Designing a minibinder for glycine cleavage system H protein

The target is the glycine cleavage system H protein of Porphyromonas gingivalis. The site spans strands, loops and helices, where many acidic side chains lie alongside a tyrosine and several valines.

Target sequence: MKTPAELKYSKDHEWARQEGDVVFIGITDYAQGELGEIVYVDVTTEGETLEADEVFGSIEAVKTVSDLMMPIAGEVLEVNPDLEEQPELVNSDPYGAGWIIKVKAANAADFDNLLSAAEYEKLIAQ

Starting binder, 71 residues: SFEEEFRERLALFDDPAQREAVEEMYEIARAHGATRKIQRLLFGFMRLFARNGSLDRDELVAFFREHVARQ

Predicted starting complex, target first:
Amino acid sequence: MKTPAELKYSKDHEWARQEGDVVFIGITDYAQGELGEIVYVDVTTEGETLEADEVFGSIEAVKTVSDLMMPIAGEVLEVNPDLEEQPELVNSDPYGAGWIIKVKAANAADFDNLLSAAEYEKLIAQ
Amino acid sequence: SFEEEFRERLALFDDPAQREAVEEMYEIARAHGATRKIQRLLFGFMRLFARNGSLDRDELVAFFREHVARQ
Repeated sequence: MKTPAELKYSKDHEWARQEGDVVFIGITDYAQGELGEIVYVDVTTEGETLEADEVFGSIEAVKTVSDLMMPIAGEVLEVNPDLEEQPELVNSDPYGAGWIIKVKAANAADFDNLLSAAEYEKLIAQ
Repeated sequence: SFEEEFRERLALFDDPAQREAVEEMYEIARAHGATRKIQRLLFGFMRLFARNGSLDRDELVAFFREHVARQ
């Protein structure tokens, strides 16, 4: 189970990677393992501006569905187009090709307030 | 078309029992209006089944029906 040290994390098991003016969002390796095999990623919020903790989509595994929560407020700039035909990328490469949305953060400082990898690992160890 | 896309993916299944299960899922999708989301759910289930043919066929169809019913 991987928790890359360079990323930030939410209590709802989303990761965040800041790249210039944008933040990439996906679910953690822990979360994809708990959900099992993913068959569909449902995000219809492209172009919308959402608050932190607001639902931006859902992830549909064989046995369950889970909400996807905004780790920070911002505009959903893009949904990963590869997930339409290859939702399993979320299982196989959650921190890379399995990214879900690209966000323009409403407040750049919000990224710094997310959980560190160490803090997130303590959360999921409980 | 949805039917053409389904037929193309059906070719991945040589086993008659597997083909019967995916055809049942196709009919479930059609019975619920075959919306774009439902079509993509079907293809996701089909890709999973093609990767892992040992999955229980009756359970897979039942889970797909539950996903479609929630739409």

The binder meets this site mainly through helices 3 and 4. Every structure and effect on binding here is a computed estimate, presumably reasonable but never measured. Residues belong to the binder unless marked as the target's.

Mutant 1. R7E reverses a charge in helix 1, where R7 has no lasting contact with the target. What consequence does this have for binding? Result: Essentially none is predicted, and R7 stays. The glutamate also makes no stable contact, so the position probably lies too far from the site for its charge to matter.

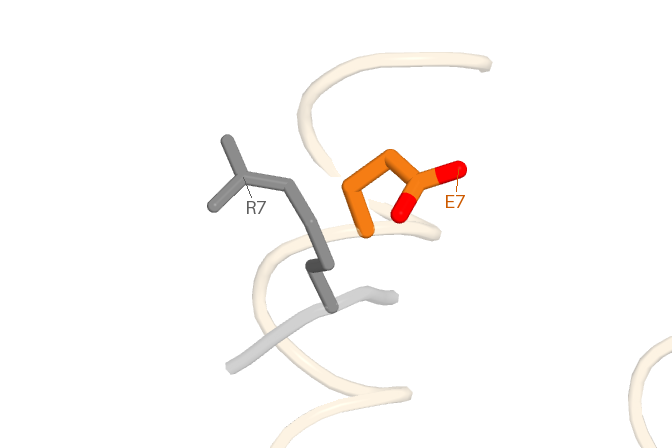
Close-up of R7E, with the old side chain grey and the new one orange; target residues, blue in these close-ups, are too distant to appear here. Each close-up shows one of several predicted models, with close polar atoms joined by dashes; the discussion ignores those that don't recur across predictions.

Mutant 2. R9M+R47S replaces arginines in helices 1 and 3 that both form salt bridges with target E85. R47 also rests against that residue and hydrogen-bonds to its backbone. Does the pair raise, lower or preserve binding? Result: It roughly preserves predicted binding and is not adopted. Neither new residue holds on to the target, and K37 stops packing against target D42. These links to target E85 seem dispensable here.

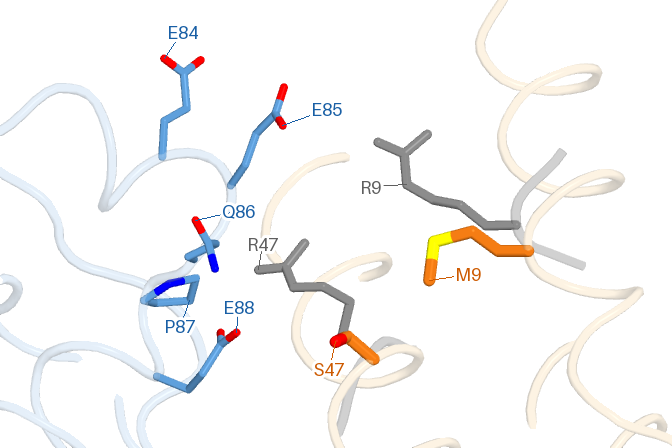
R9M+R47S, shown with target E84, E85, Q86, P87 and E88.

Mutant 3. R9H+T35S changes R9, the helix 1 partner of target E85, and T35, a loop residue outside the interface. Does this favour binding or disfavour it? Result: It favours binding in the prediction, making this the best design so far. The salt bridge from position 9 disappears, and neither H9 nor S35 steadily touches the target. The contacts do not explain the gain, and neither replacement can be credited alone.

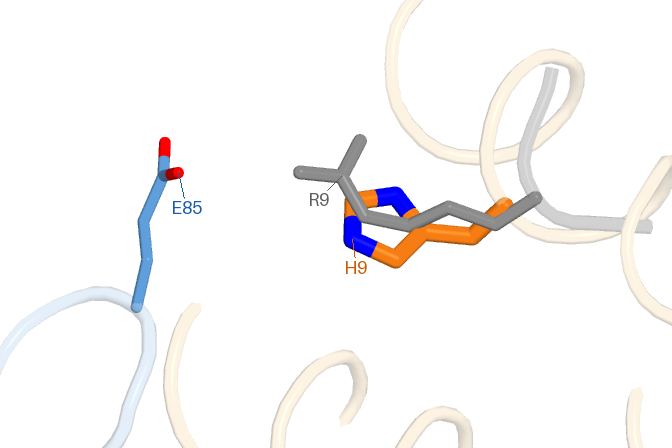
The R9H replacement, shown with target E85.

Mutant 4. L41K+L55F alters L41 in helix 3, which lies against target Y40 and E60, and L55, a loop residue with no regular target partner. Briefly, what happens to binding? Result: Modelled binding is impaired, so both leucines stay. K41 keeps the contact with target Y40 and forms a salt bridge with target E60, while F55 reaches target V62. However, K37 loses its own bridge to target E60 and its packing against target D42. The lysines may compete for one carboxylate, though F55 could also contribute to the loss.

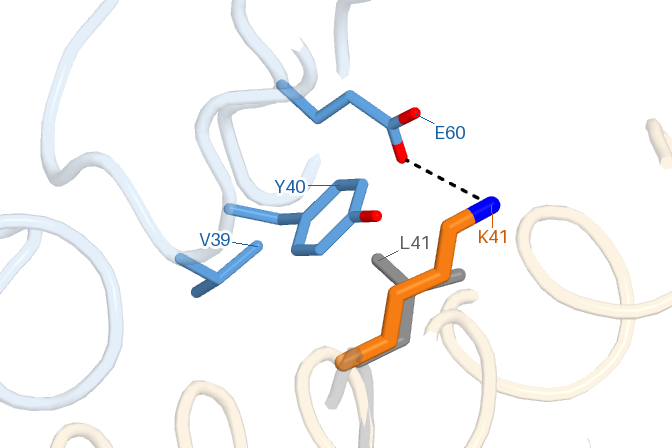
The L41K replacement, shown with target V39, Y40 and E60.

Mutant 5. L48A+A50L makes two replacements in helix 3, where L48 touches target E37 and V39 and A50 has no stable target contact. Is it correct to say that this mutant outperforms the best design so far? Result: Yes, it is predicted to bind better, and both replacements are carried forward. A48 touches only target E37, and L50 stays out of the interface. R47 gives up packing against target E85 and gains a salt bridge to target E88, while L60 in helix 4 meets target V62. A smaller residue at 48 may let the helices settle differently, but this pair does not isolate its effect.

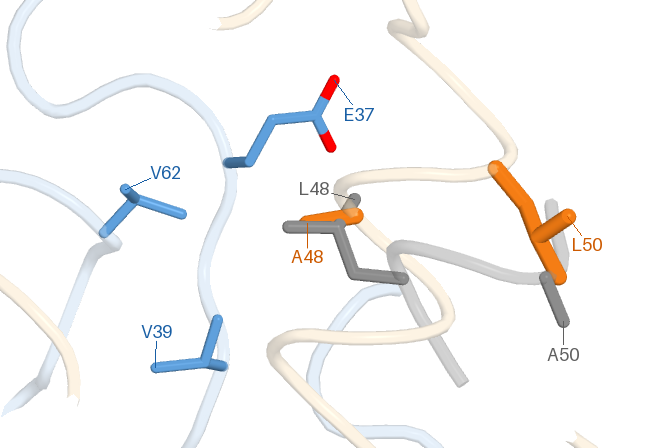
L48A+A50L, shown with target E37, V39 and V62.

Mutant 6. E4A removes a negative charge from helix 1, where E4 makes no persistent target contact. True or false: this mutant binds less tightly than the best design so far? Result: False; computed binding is roughly equal, and E4 is retained. A4 finds no partner either. Removing a distant negative charge appears to do little, even against an acidic site.

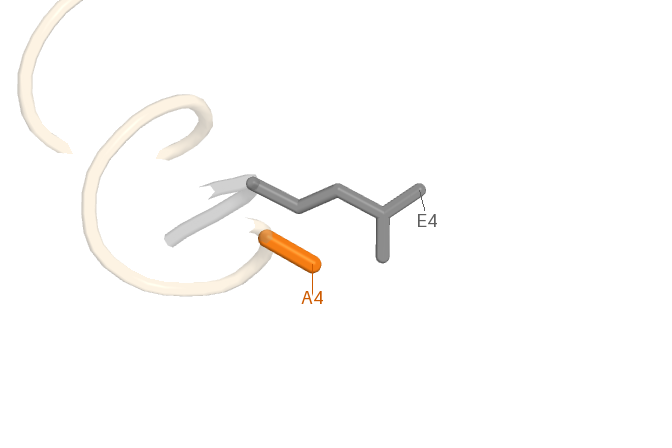
The E4A replacement, with no target residue near enough to be drawn.

Mutant 7. R51K changes a helix 3 arginine that forms a salt bridge with target E37 and leans on target E88. What consequence does this have for binding? Result: Predicted binding is about unchanged, and R51 stays. K51 rests against target E37 without a salt bridge. R47 now packs against target E88 but loses its hydrogen bond to the backbone of target E85, and L60 leaves target V62. The interface seems to tolerate this rearrangement.

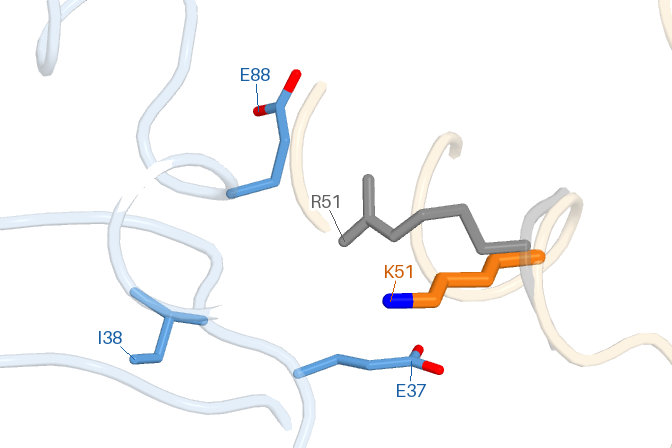
The R51K replacement, shown with target E37, I38 and E88.

Mutant 8. R51Q puts a neutral amide in place of the same arginine, the partner of target E37 and E88. Does it raise, lower or preserve binding? Result: Binding is expected to be roughly preserved, and the best design so far stands. Q51 only grazes target E37. R36 gains a salt bridge to target E85, while R47 again trades its backbone hydrogen bond for packing against target E88. A positive charge at 51 thus appears optional, perhaps because other arginines compensate.

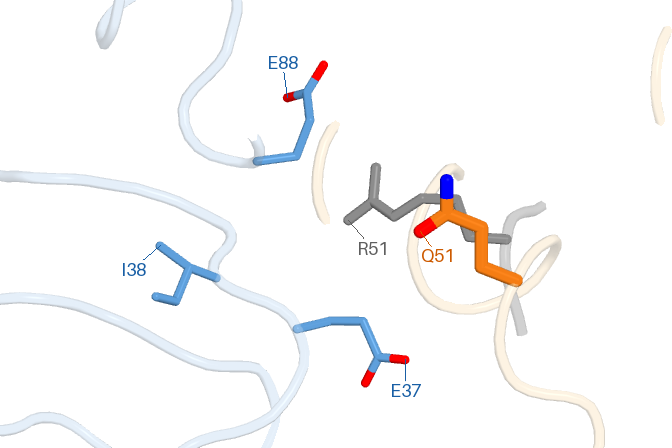
The R51Q replacement, shown with target E37, I38 and E88.

Mutant 9. A48F+R51D enlarges A48, which touches target E37, and reverses the charge of R51, which contacts target E37 and E88. Does this helix 3 pair favour binding or disfavour it? Result: It strongly disfavours predicted binding and is dropped. F48 lies against target E37 and V62, and D51 brings a negative charge close to target E37. N52 gains a hydrogen bond to that glutamate, but R47 loses its bond to the backbone of target E85 and L60 parts from target V62. Repulsion, crowding by the ring, or both could be responsible.

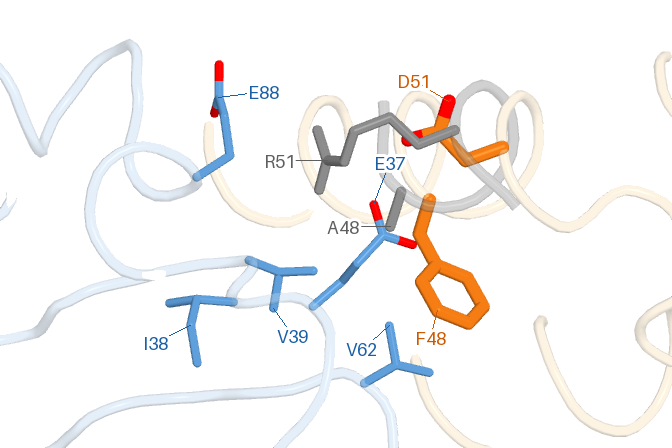
A48F+R51D, shown with target E37, I38, V39, V62 and E88.

Mutant 10. G53P replaces a glycine in the loop after helix 3 that has no lasting target contact. In brief, how does binding respond? Result: Modelled binding improves, and P53 joins the best design so far. The proline makes no stable contact either, and R70 loses its packing against target V65, so the contacts offer no explanation. Proline restricts the backbone and may steady the loop between the two binding helices.

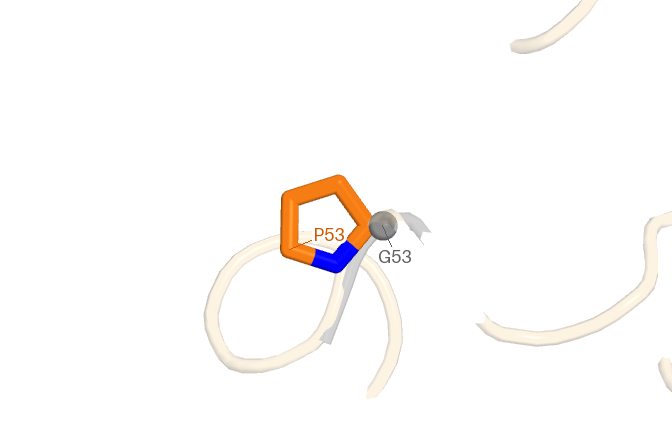
The G53P replacement, with no target residue close enough to show.

Mutant 11. L41M+A48L changes two helix 3 residues: L41, now resting on target Y40, and A48, beside target E37. Is it correct to say that this mutant outperforms the best design so far? Result: No, it is predicted to bind far worse and is set aside. M41 touches target Y40 and E60, and L48 touches target E37. K37 gains packing against target E60, but the R47 bridge to target E88 and the L60 contact with target V62 vanish. Both arrived with mutant 5, which suggests that restoring leucine at 48 undoes that fit, although M41 could share the blame.

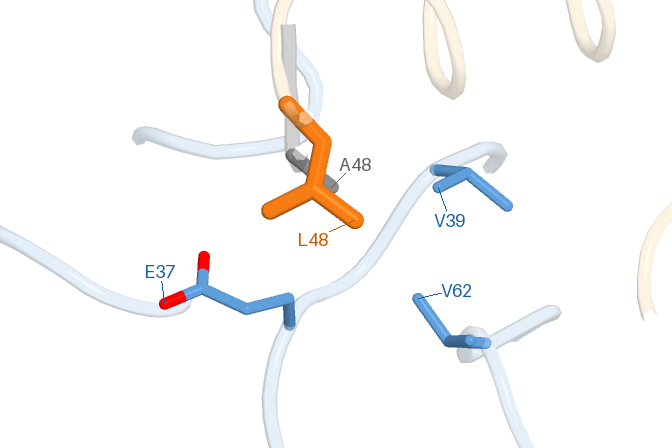
The A48L replacement, shown with target E37, V39 and V62.

Mutant 12. E8R+H9R places arginines at two helix 1 positions that currently have no firm target contact. True or false: this mutant binds less tightly than the best design so far? Result: True; computed binding is weaker, so E8 and H9 remain. R8 finds no partner, and R9 merely brushes target E85. E5 is no longer near the like charge of target E85, but R40 stops packing against target E84. That loss may matter, and extra positive charge alone is apparently not enough.

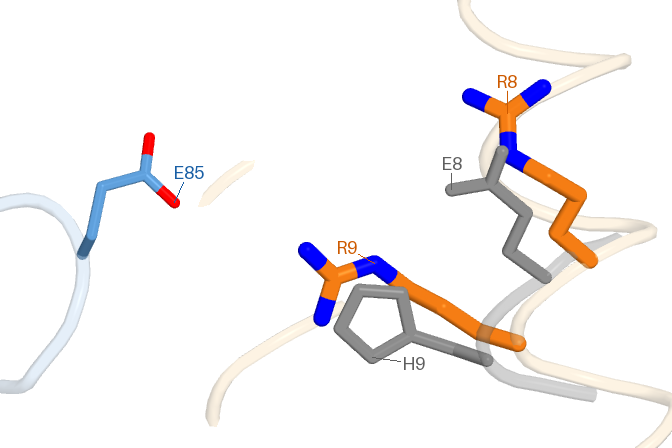
E8R+H9R, shown with target E85.

Mutant 13. L41M alone replaces the helix 3 leucine that sits against target Y40. What consequence does this have for binding? Result: Little or none is predicted, and L41 stays. M41 keeps the contact with target Y40 and also reaches target E60, so either hydrophobic side chain seems to serve. This points to A48L as the main cause of the large loss in mutant 11, at least alongside M41.

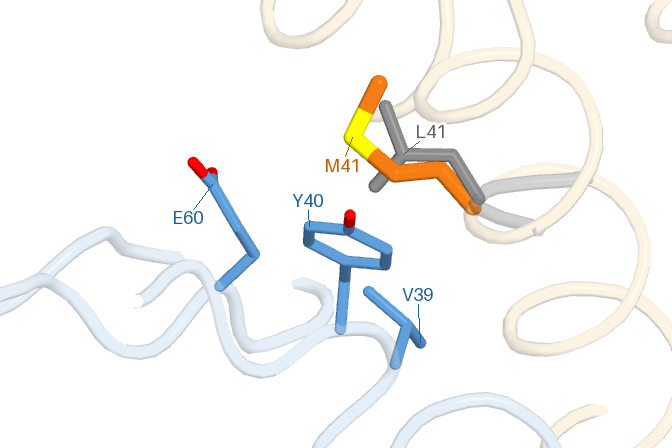
The L41M replacement, shown with target V39, Y40 and E60.

Mutant 14. K37R changes a helix 3 lysine that packs against target Y40 and D42 and forms salt bridges with target D42 and E60. Does it raise, lower or preserve binding? Result: It lowers predicted binding and is not kept. R37 still touches target Y40 and pairs with target E60, and R70 regains target V65, but the links to target D42 are gone. Lysine's compact charged tip probably fits between the two carboxylates better than arginine's broad one.

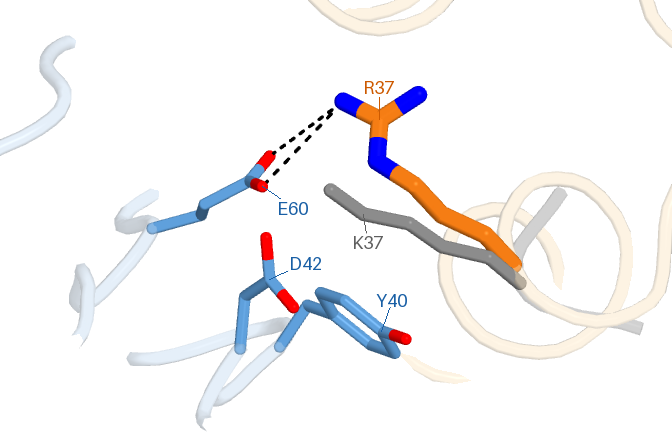
The K37R replacement, shown with target Y40, D42 and E60.

Mutant 15. K37F puts an aromatic ring in place of the lysine that lies along target Y40 and bridges target D42 and E60. Does this favour binding or disfavour it? Result: It heavily disfavours modelled binding, and K37 stays. F37 touches all three residues but cannot form salt bridges. L41 loses target Y40, although R40 gains a bridge to target E84. Nonpolar packing seems a poor substitute for a positive charge beside these acids.

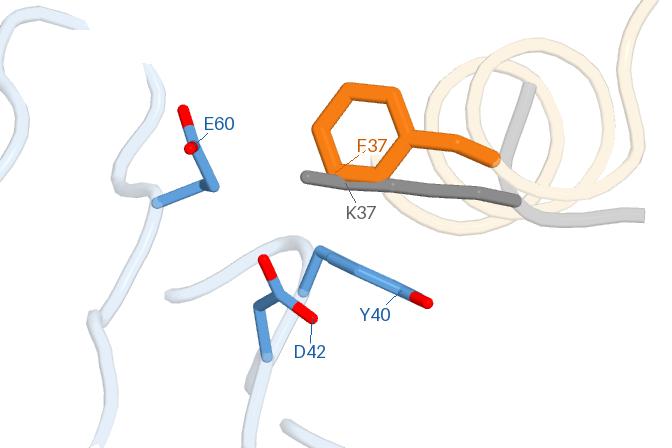
The K37F replacement, shown with target Y40, D42 and E60.

Mutant 16. K37T swaps the same lysine, the partner of target Y40, D42 and E60, for a short polar residue. Briefly, what is the effect on binding? Result: Predicted binding is severely impaired, and the mutant is discarded. T37 reaches only target Y40. R36 loses its salt bridge to target E84, while R70 picks up target V65. Taken together, the replacements at 37 suggest that charge matters most, with lysine's shape adding a further advantage.

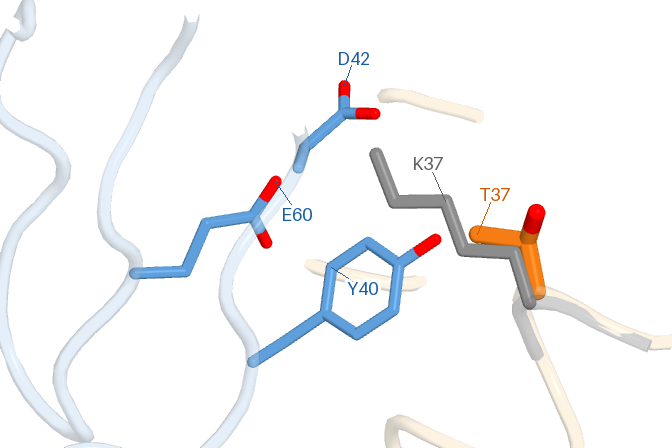
The K37T replacement, shown with target Y40, D42 and E60.

Mutant 17. F45Y adds a hydroxyl to the helix 3 ring that rests on target V39 and V62. Is it correct to say that this mutant outperforms the best design so far? Result: Yes, it is expected to bind better, and Y45 is kept. The tyrosine retains both valine contacts and hydrogen-bonds to the backbone of target V62. R47 and H67 lose their hydrogen bonds to the backbone of target E85 and A61, respectively. Anchoring an already packed ring plausibly outweighs those losses.

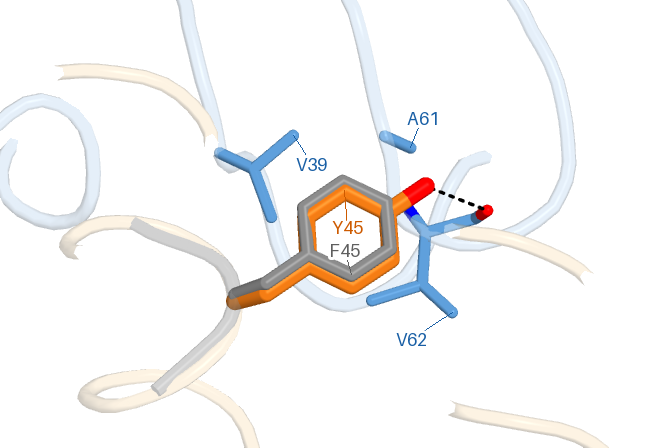
The F45Y replacement, shown with target V39, A61 and V62.

The best design overall is mutant 17, which carries R9H+T35S+F45Y+L48A+A50L+G53P. It is predicted to bind far better than the starting binder, and its interface is modelled with confidence.

Final sequence: SFEEEFREHLALFDDPAQREAVEEMYEIARAHGASRKIQRLLFGYMRAFLRNPSLDRDELVAFFREHVARQ

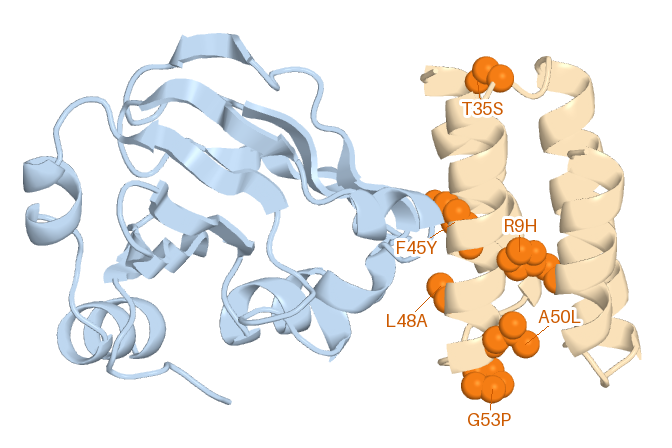
The whole final complex, with the target pale blue, the binder pale orange and the side chains that differ from the start as orange spheres.

What does this target want from a binder? The predictions favour a helix 3 with lysine at 37 to bridge target D42 and E60, leucine or methionine at 41 against target Y40, and tyrosine at 45 to cover target V39 and V62 and bond to the backbone. They also point to a small residue, alanine, at 48 beside target E37. Away from the interface, they favour proline at 53, while H9, S35 and L50 are supported only as members of pairs.

Around this core, R36 and R40 meet target E84, L60 and F63 lie against target V62, and H67 hydrogen-bonds to target E60, though none of these positions is tested by replacement. R47 and R51 pair with target E88 and E37, but both positions tolerate a neutral residue where one is tried.

The predictions argue against replacing K37, even with arginine, and against bulk at 48. On the less certain evidence of paired replacements, they also discourage a second lysine at 41, an acid at 51 near target E37, and arginines at both 8 and 9.